# Designing a minibinder against a Spo0A C-terminal domain

How does a small helical protein hold on to a surface where polar, charged and hydrophobic groups lie side by side? Covering the hydrophobic parts pays only if the shapes fit, and any polar group that loses its water needs a new partner. That is the problem posed by our target, a sporulation initiation factor Spo0A C-terminal domain-containing protein from an unclassified Faecalibacterium.

Here is the target: MDKKNVLLDILRPFGIVSQYAGCAQLIRAVELTLENPDAIQAVHKQIYAVIAKEYGIQPKSVESNIRTVSAVAWATDPVRLKKVAGFSLHGQPSAVEFIEIFSNYMQRKDMKETVHS

And here is the starting binder, 67 residues long: DQIDAEIANDARTFRDNMEMAEDIIKELKSSPENRKEAAERLKYMLKVLKFIAEKMKERLEEKAAKQ

This is the structural model for those sequences.
Amino acid sequence: MDKKNVLLDILRPFGIVSQYAGCAQLIRAVELTLENPDAIQAVHKQIYAVIAKEYGIQPKSVESNIRTVSAVAWATDPVRLKKVAGFSLHGQPSAVEFIEIFSNYMQRKDMKETVHS
Amino acid sequence: DQIDAEIANDARTFRDNMEMAEDIIKELKSSPENRKEAAERLKYMLKVLKFIAEKMKERLEEKAAKQ
Repeated sequence: MDKKNVLLDILRPFGIVSQYAGCAQLIRAVELTLENPDAIQAVHKQIYAVIAKEYGIQPKSVESNIRTVSAVAWATDPVRLKKVAGFSLHGQPSAVEFIEIFSNYMQRKDMKETVHS
Repeated sequence: DQIDAEIANDARTFRDNMEMAEDIIKELKSSPENRKEAAERLKYMLKVLKFIAEKMKERLEEKAAKQ
């Protein structure tokens, strides 16, 4: 399954498109978290620094780009974002929370696909 | 009131993203190697701030219309 295309389809209703650097960096962060779930516990070293090296930018810029995307999502459709999260959000997600929302969503989707149906 | 909660949330979102814009401005001043990228991020952040402000305006107008 192409995780990138699934994530792009989820992000599109929020106006978050692949041309925006934060979109690509969020998707990459979700991929890293799915590969190593413990990475989110050390997000700066295990996620932001890794992506920053790949893009030739600062780790704080990666965090900033992802927070900007979360702001767009929250401002555009907070009800839909709460549904994707599967529980109540009380405000704009932090960059870490935003990554967790989509990594958890992808894990739930993978579990349904691996269950006998 | 649900509309009041949405307006308060939009205001918090706006404030937090203004703080991010201030951080980008500091980066423009301190990191010549990142200046072009930081300028592009600032341009996009200003569009996002405008979008949030427009959403707040819509909600304030909705509240006024219901009163």

None of these binders has been made or assayed, so every structure and binding effect is a prediction. Each variant carries substitutions in the binder and is compared with the design it is built from, the best so far, which we call the incumbent.

1. We begin with T13S+M20F, both in the binder's first helix. The starting design cannot be placed reliably on the target, so Thr13 and Met20 have no contacts we can trust. Predicted binding is improved, and the variant becomes the incumbent. Phe20 lies against the target's Ser64, Arg67 and Thr68, while Ser13 finds no lasting partner. A rigid ring covering those side chains is the likelier source of the gain, though the two substitutions are not separated.

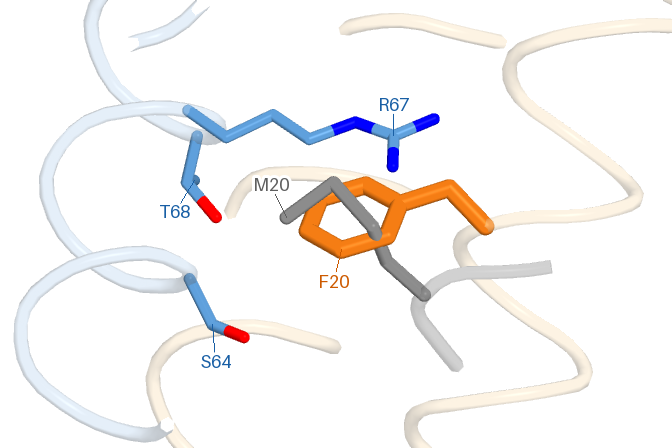
M20F beside Ser64, Arg67 and Thr68 of the target, with the old side chain gray, the new one orange and target residues blue. In every panel, a dashed line is a polar contact in that particular model; the text goes by what most predictions agree on, which may be fewer bonds.

2. Next comes F20M+M45K. Phe20 covers the patch we just met, and Met45, in the second helix, rests on the target's Thr68 and Ala71. The variant underperforms badly in silico. It has no dependable placement, which could reflect the missing ring, a charge pushed into a hydrophobic contact, or both.

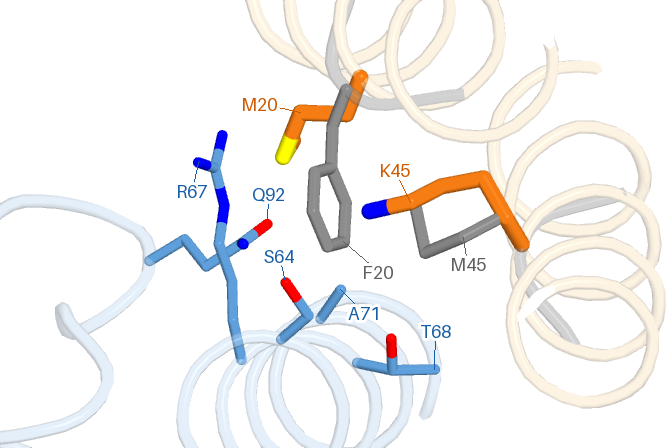
F20M+M45K laid onto the incumbent's pose, near target residues Ser64, Arg67, Thr68 and Ala71.

3. F51T replaces a second-helix ring that touches the target's Ala75 and Thr76. Predicted binding is greatly improved, and we carry Thr51 forward. The threonine keeps the contact with Ala75 and gives up Thr76. Here the credit belongs to a single substitution, and a plausible reading is that a smaller side chain lets the helix settle more comfortably against the target.

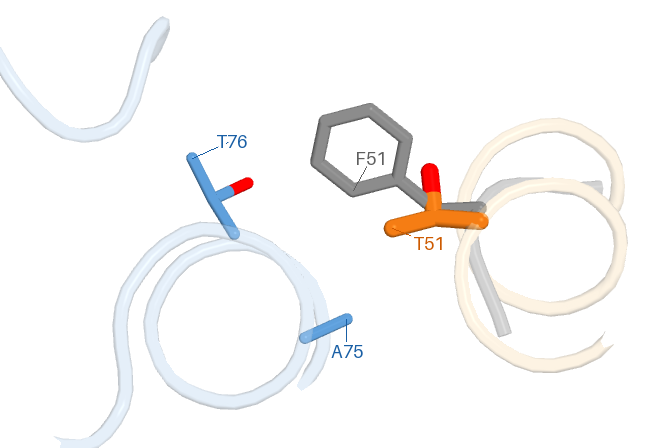
F51T with the target's Ala75 and Thr76.

4. In F20D+V48F, the binder exchanges its ring over the target's Ser64, Arg67 and Thr68 for an acid, and enlarges the valine that sits on the target's Ala71 and Val72. Predicted binding is sharply reduced. No reliable complex emerges. Aspartate might have paired with Arg67, but it offers little packing surface, and phenylalanine may be too bulky for position 48. Either could explain the loss.

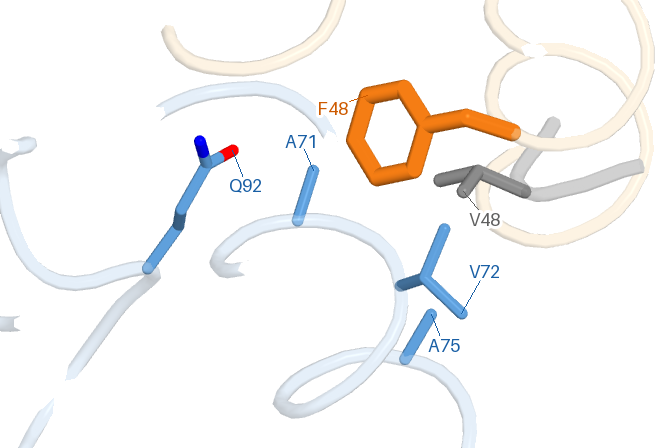
V48F among target residues Ala71, Val72, Ala75 and Gln92.

5. Now take T51V+K55E. Both old residues meet the target's Ala75, Thr51 by packing and Lys55 through a hydrogen bond to its backbone. In silico, this pair underperforms by a wide margin. Val51 still packs there, whereas Glu55 only grazes the alanine. Suspicion therefore falls on position 55, since lysine can donate a hydrogen bond to a backbone carbonyl and glutamate cannot, although the lost threonine hydroxyl may also matter.

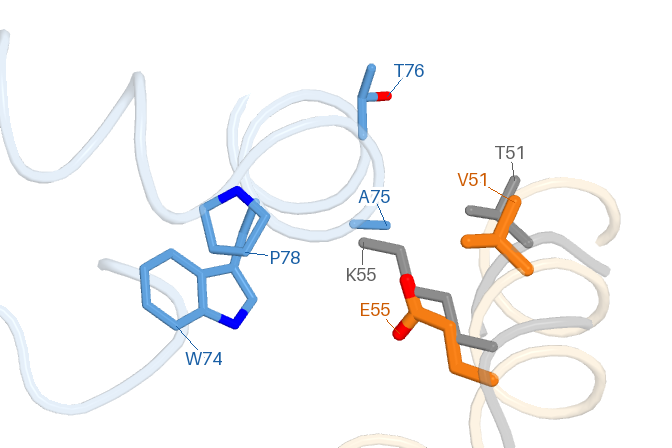
T51V+K55E alongside the target's Trp74, Ala75, Thr76 and Pro78.

6. F20L+E37R alters the ring on the target's Ser64, Arg67 and Thr68, together with Glu37, which leans on the target's Ile57 and hydrogen-bonds to its Asn65. Predicted binding is greatly reduced. The binder's position becomes uncertain, leaving no new contacts to inspect. Leucine may be a poor stand-in for a flat ring, or the charge reversal may disrupt the region around position 37.

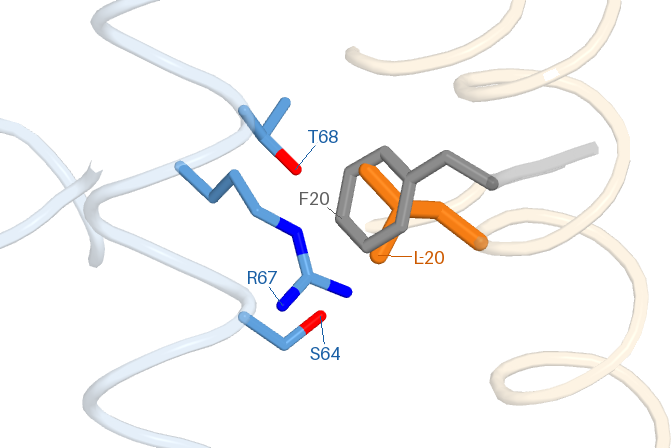
F20L facing Ser64, Arg67 and Thr68 of the target.

7. With Y44N+A53G, we change a tyrosine that spans the target's Tyr20, Thr68 and Val72, and an alanine with no regular target contact. The variant underperforms in silico. Asn44 still touches Tyr20 and Val72, and even hydrogen-bonds to Tyr20, but it no longer reaches Thr68. The binder's Arg41 picks up that threonine, while its Glu40 loses Tyr20. The new bond perhaps fails to repay the lost aromatic surface, and glycine may also loosen the helix.

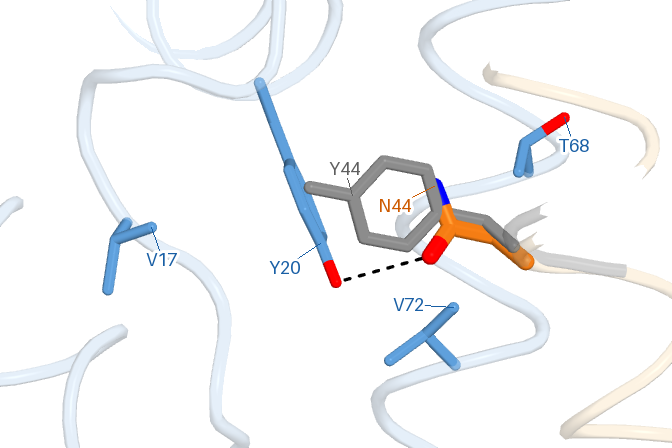
Y44N with target residues Val17, Tyr20, Thr68 and Val72.

8. E37F+E40Y turns two acids into aromatics. In the incumbent, Glu37 contacts the target's Ile57 and Asn65, and Glu40 lies along its Tyr20. The result is a large reduction in predicted binding. No trustworthy arrangement of the two proteins remains. Phenylalanine cannot keep the hydrogen bond to Asn65, and two rings may crowd a region that accommodates flexible side chains.

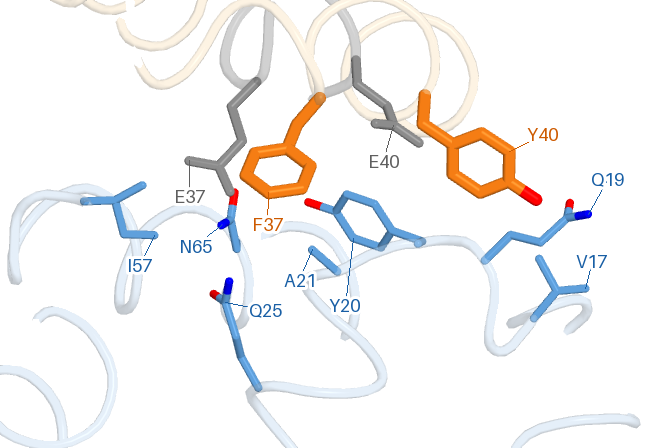
E37F+E40Y near the target's Gln19, Tyr20, Ile57 and Asn65.

9. Consider S13D+E61K. Ser13 only brushes the target's Trp74 and Gln92, and Glu61 has no consistent contact. This variant outperforms the incumbent in silico, and both substitutions are kept. Asp13 forms a hydrogen bond with Trp74, presumably accepting it from the indole NH, while Lys61 stays off the target. The new bond is the natural explanation, but a longer-range charge effect from position 61 remains possible.

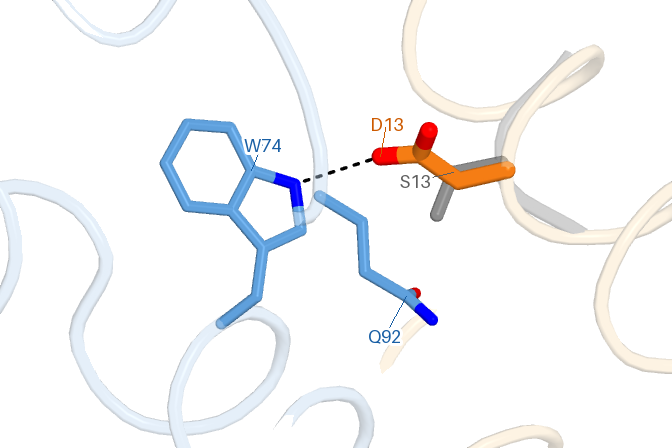
S13D next to Trp74 and Gln92 of the target.

10. N17Y+T51Y puts tyrosines in place of Asn17, which hydrogen-bonds to the target's Gln92, and Thr51, which touches its Ala75. Predicted binding is strongly reduced. The binder no longer docks convincingly. Trouble with a ring at position 51 would agree with variant 3, though replacing the asparagine could be costly as well.

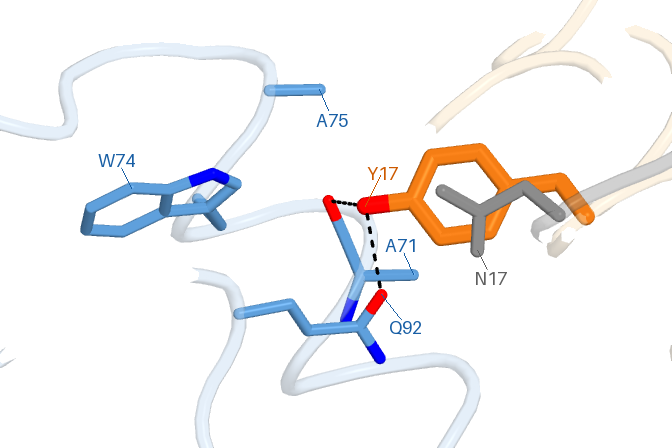
N17Y amid the target's Ala71, Trp74, Ala75 and Gln92.

11. D13A+E27N removes two negative charges from the first helix: Asp13, bonded to the target's Trp74, and Glu27, in faint contact with its Ser61. The variant underperforms heavily in silico. The binder shifts on the target, Ala13 has no stable contact, and Asn27 just reaches the target's Lys60. This fits the idea that the bond to Trp74 helps hold the helix in register, without proving it.

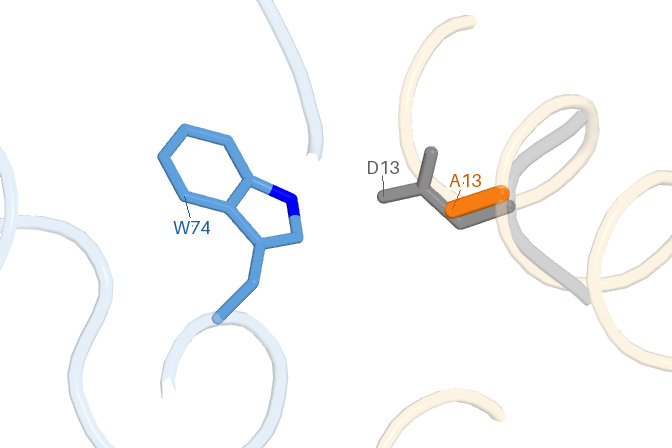
D13A and the target's Trp74.

12. We turn to R12P+E40L. Arg12 skims the target's His90, and Glu40 packs against its Tyr20. Here predicted binding is far reduced. Pro12 makes no persistent contact, Leu40 stays on Tyr20, and the binder's Val48 gains the target's Ala75. These contacts hardly explain the loss. Proline lacks a backbone NH and may distort the first helix, and the missing acid at position 40 could contribute.

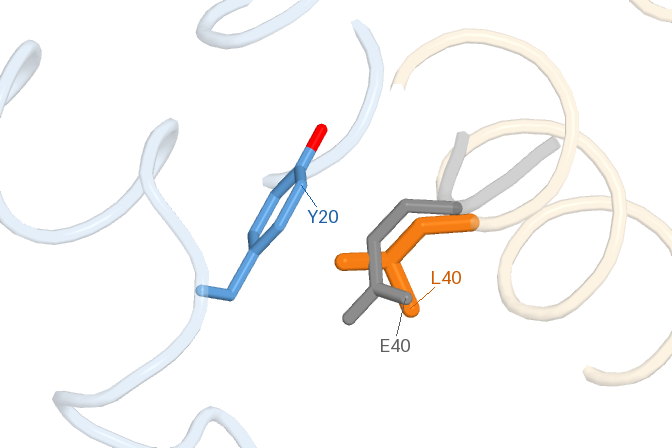
E40L beside the target's Tyr20.

13. N17S+R41K makes two conservative substitutions. Asn17 hydrogen-bonds to the target's Gln92, while Arg41 lies across its Ser64 and Asn65 and bonds to the latter. Predicted binding is reduced. Ser17 scarcely reaches Gln92. Lys41 adds contacts with the target's Tyr20 and Thr68 and moves its hydrogen bond to Ser64, and the binder's Val48 again gains the target's Ala75. Two original hydrogen bonds are gone, and either loss might be responsible.

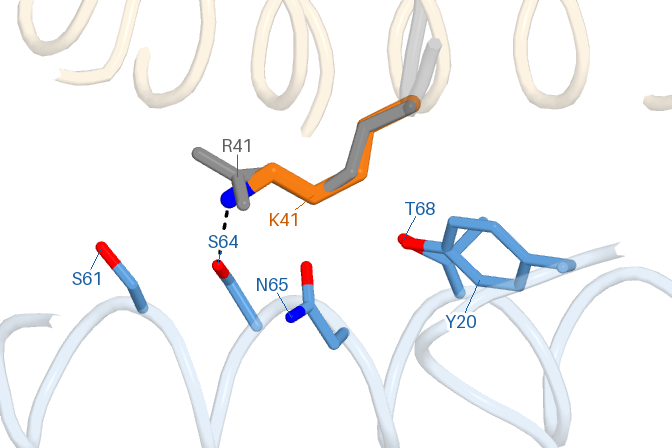
R41K with target residues Tyr20, Ser64, Asn65 and Thr68.

14. R41K now appears alone, replacing the arginine that engages the target's Ser64 and Asn65. It underperforms in silico. Lysine again touches more target residues and bonds to Ser64 instead of Asn65. This substitution is thus enough to do harm, probably because the flat guanidinium group and its bond to Asn65 are worth more than the added contacts. The cost of N17S, if any, stays unresolved.

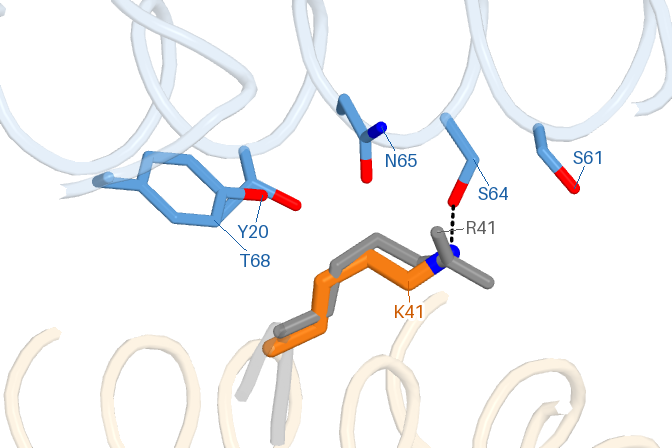
R41K surrounded by the target's Tyr20, Ser61, Ser64, Asn65 and Thr68.

15. E40Y, by itself, swaps the glutamate on the target's Tyr20 for an aromatic ring. Predicted binding is steeply reduced. Tyr40 still packs against Tyr20, and the binder's Val48 adds the target's Ala75, so the contacts offer no clear cause. Together with variants 8 and 12, the result suggests that glutamate's charge or its favorable hydration matters here.

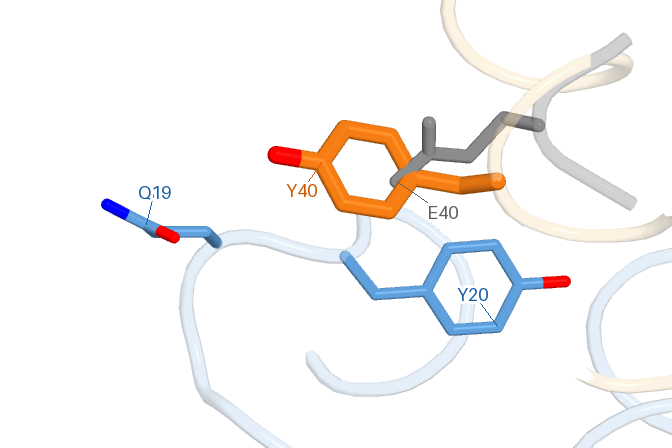
E40Y near Gln19 and Tyr20 of the target.

16. N17T+V48K changes the asparagine bonded to the target's Gln92 and the valine resting on its Ala71 and Val72. The variant underperforms severely in silico. It has no credible binding geometry. Burying lysine against two nonpolar side chains is probably expensive, and threonine may be too short to bond to Gln92.

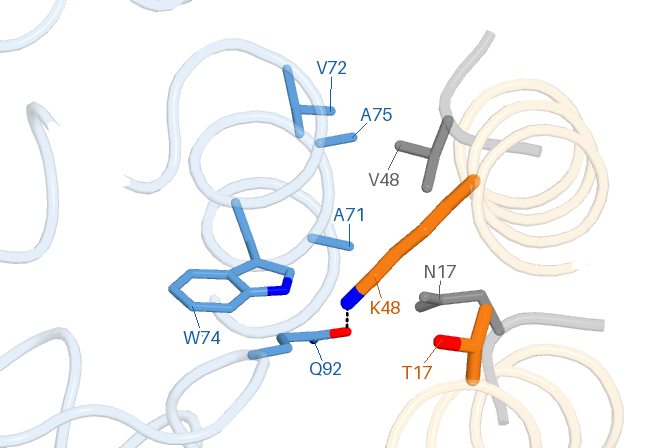
N17T+V48K with the target's Ala71, Val72, Trp74, Ala75 and Gln92.

The best design overall is variant 9. It carries T13D+M20F+F51T+E61K relative to the start, which it far outperforms in silico, and its interface is predicted with confidence.

Its sequence is: DQIDAEIANDARDFRDNMEFAEDIIKELKSSPENRKEAAERLKYMLKVLKTIAEKMKERLKEKAAKQ

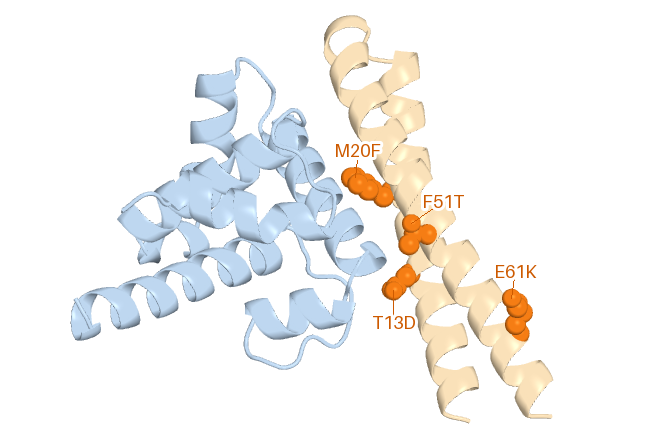
The whole final complex, with the target pale blue, the binder pale orange and the side chains that differ from the start as orange spheres.

So what does this target want from a binder? The predictions favor a packed center with side chains sized to the target helix. Binder Phe20 supplies a ring over the target's Ser64, Arg67 and Thr68, and Tyr44 supplies another against the target's Tyr20 and Val72. Hydrophobic Met45 and compact Val48 cover the target's Thr68, Ala71 and Val72. Opposite the target's Ala75, position 51 does much better with a small threonine than with phenylalanine.

Around that center, the predictions favor particular polar partners: binder Asp13 as an acceptor for target Trp74, the amide of Asn17 for target Gln92, Arg41 for target Asn65, and Lys55 as a donor to the backbone of target Ala75. They also favor keeping Glu37 and Glu40 against the target's Ile57 and Tyr20. Single substitutions support the choices at positions 40, 41 and 51, while the others rest on paired changes and modelled contacts.

For predicted binding, the things to avoid appear to be aromatic bulk at positions 40 and 51, and probably at 37 and 48, along with charge in the packed center and proline or glycine within the helices. Nor do the predictions favor giving up an established hydrogen bond simply to touch more of the target.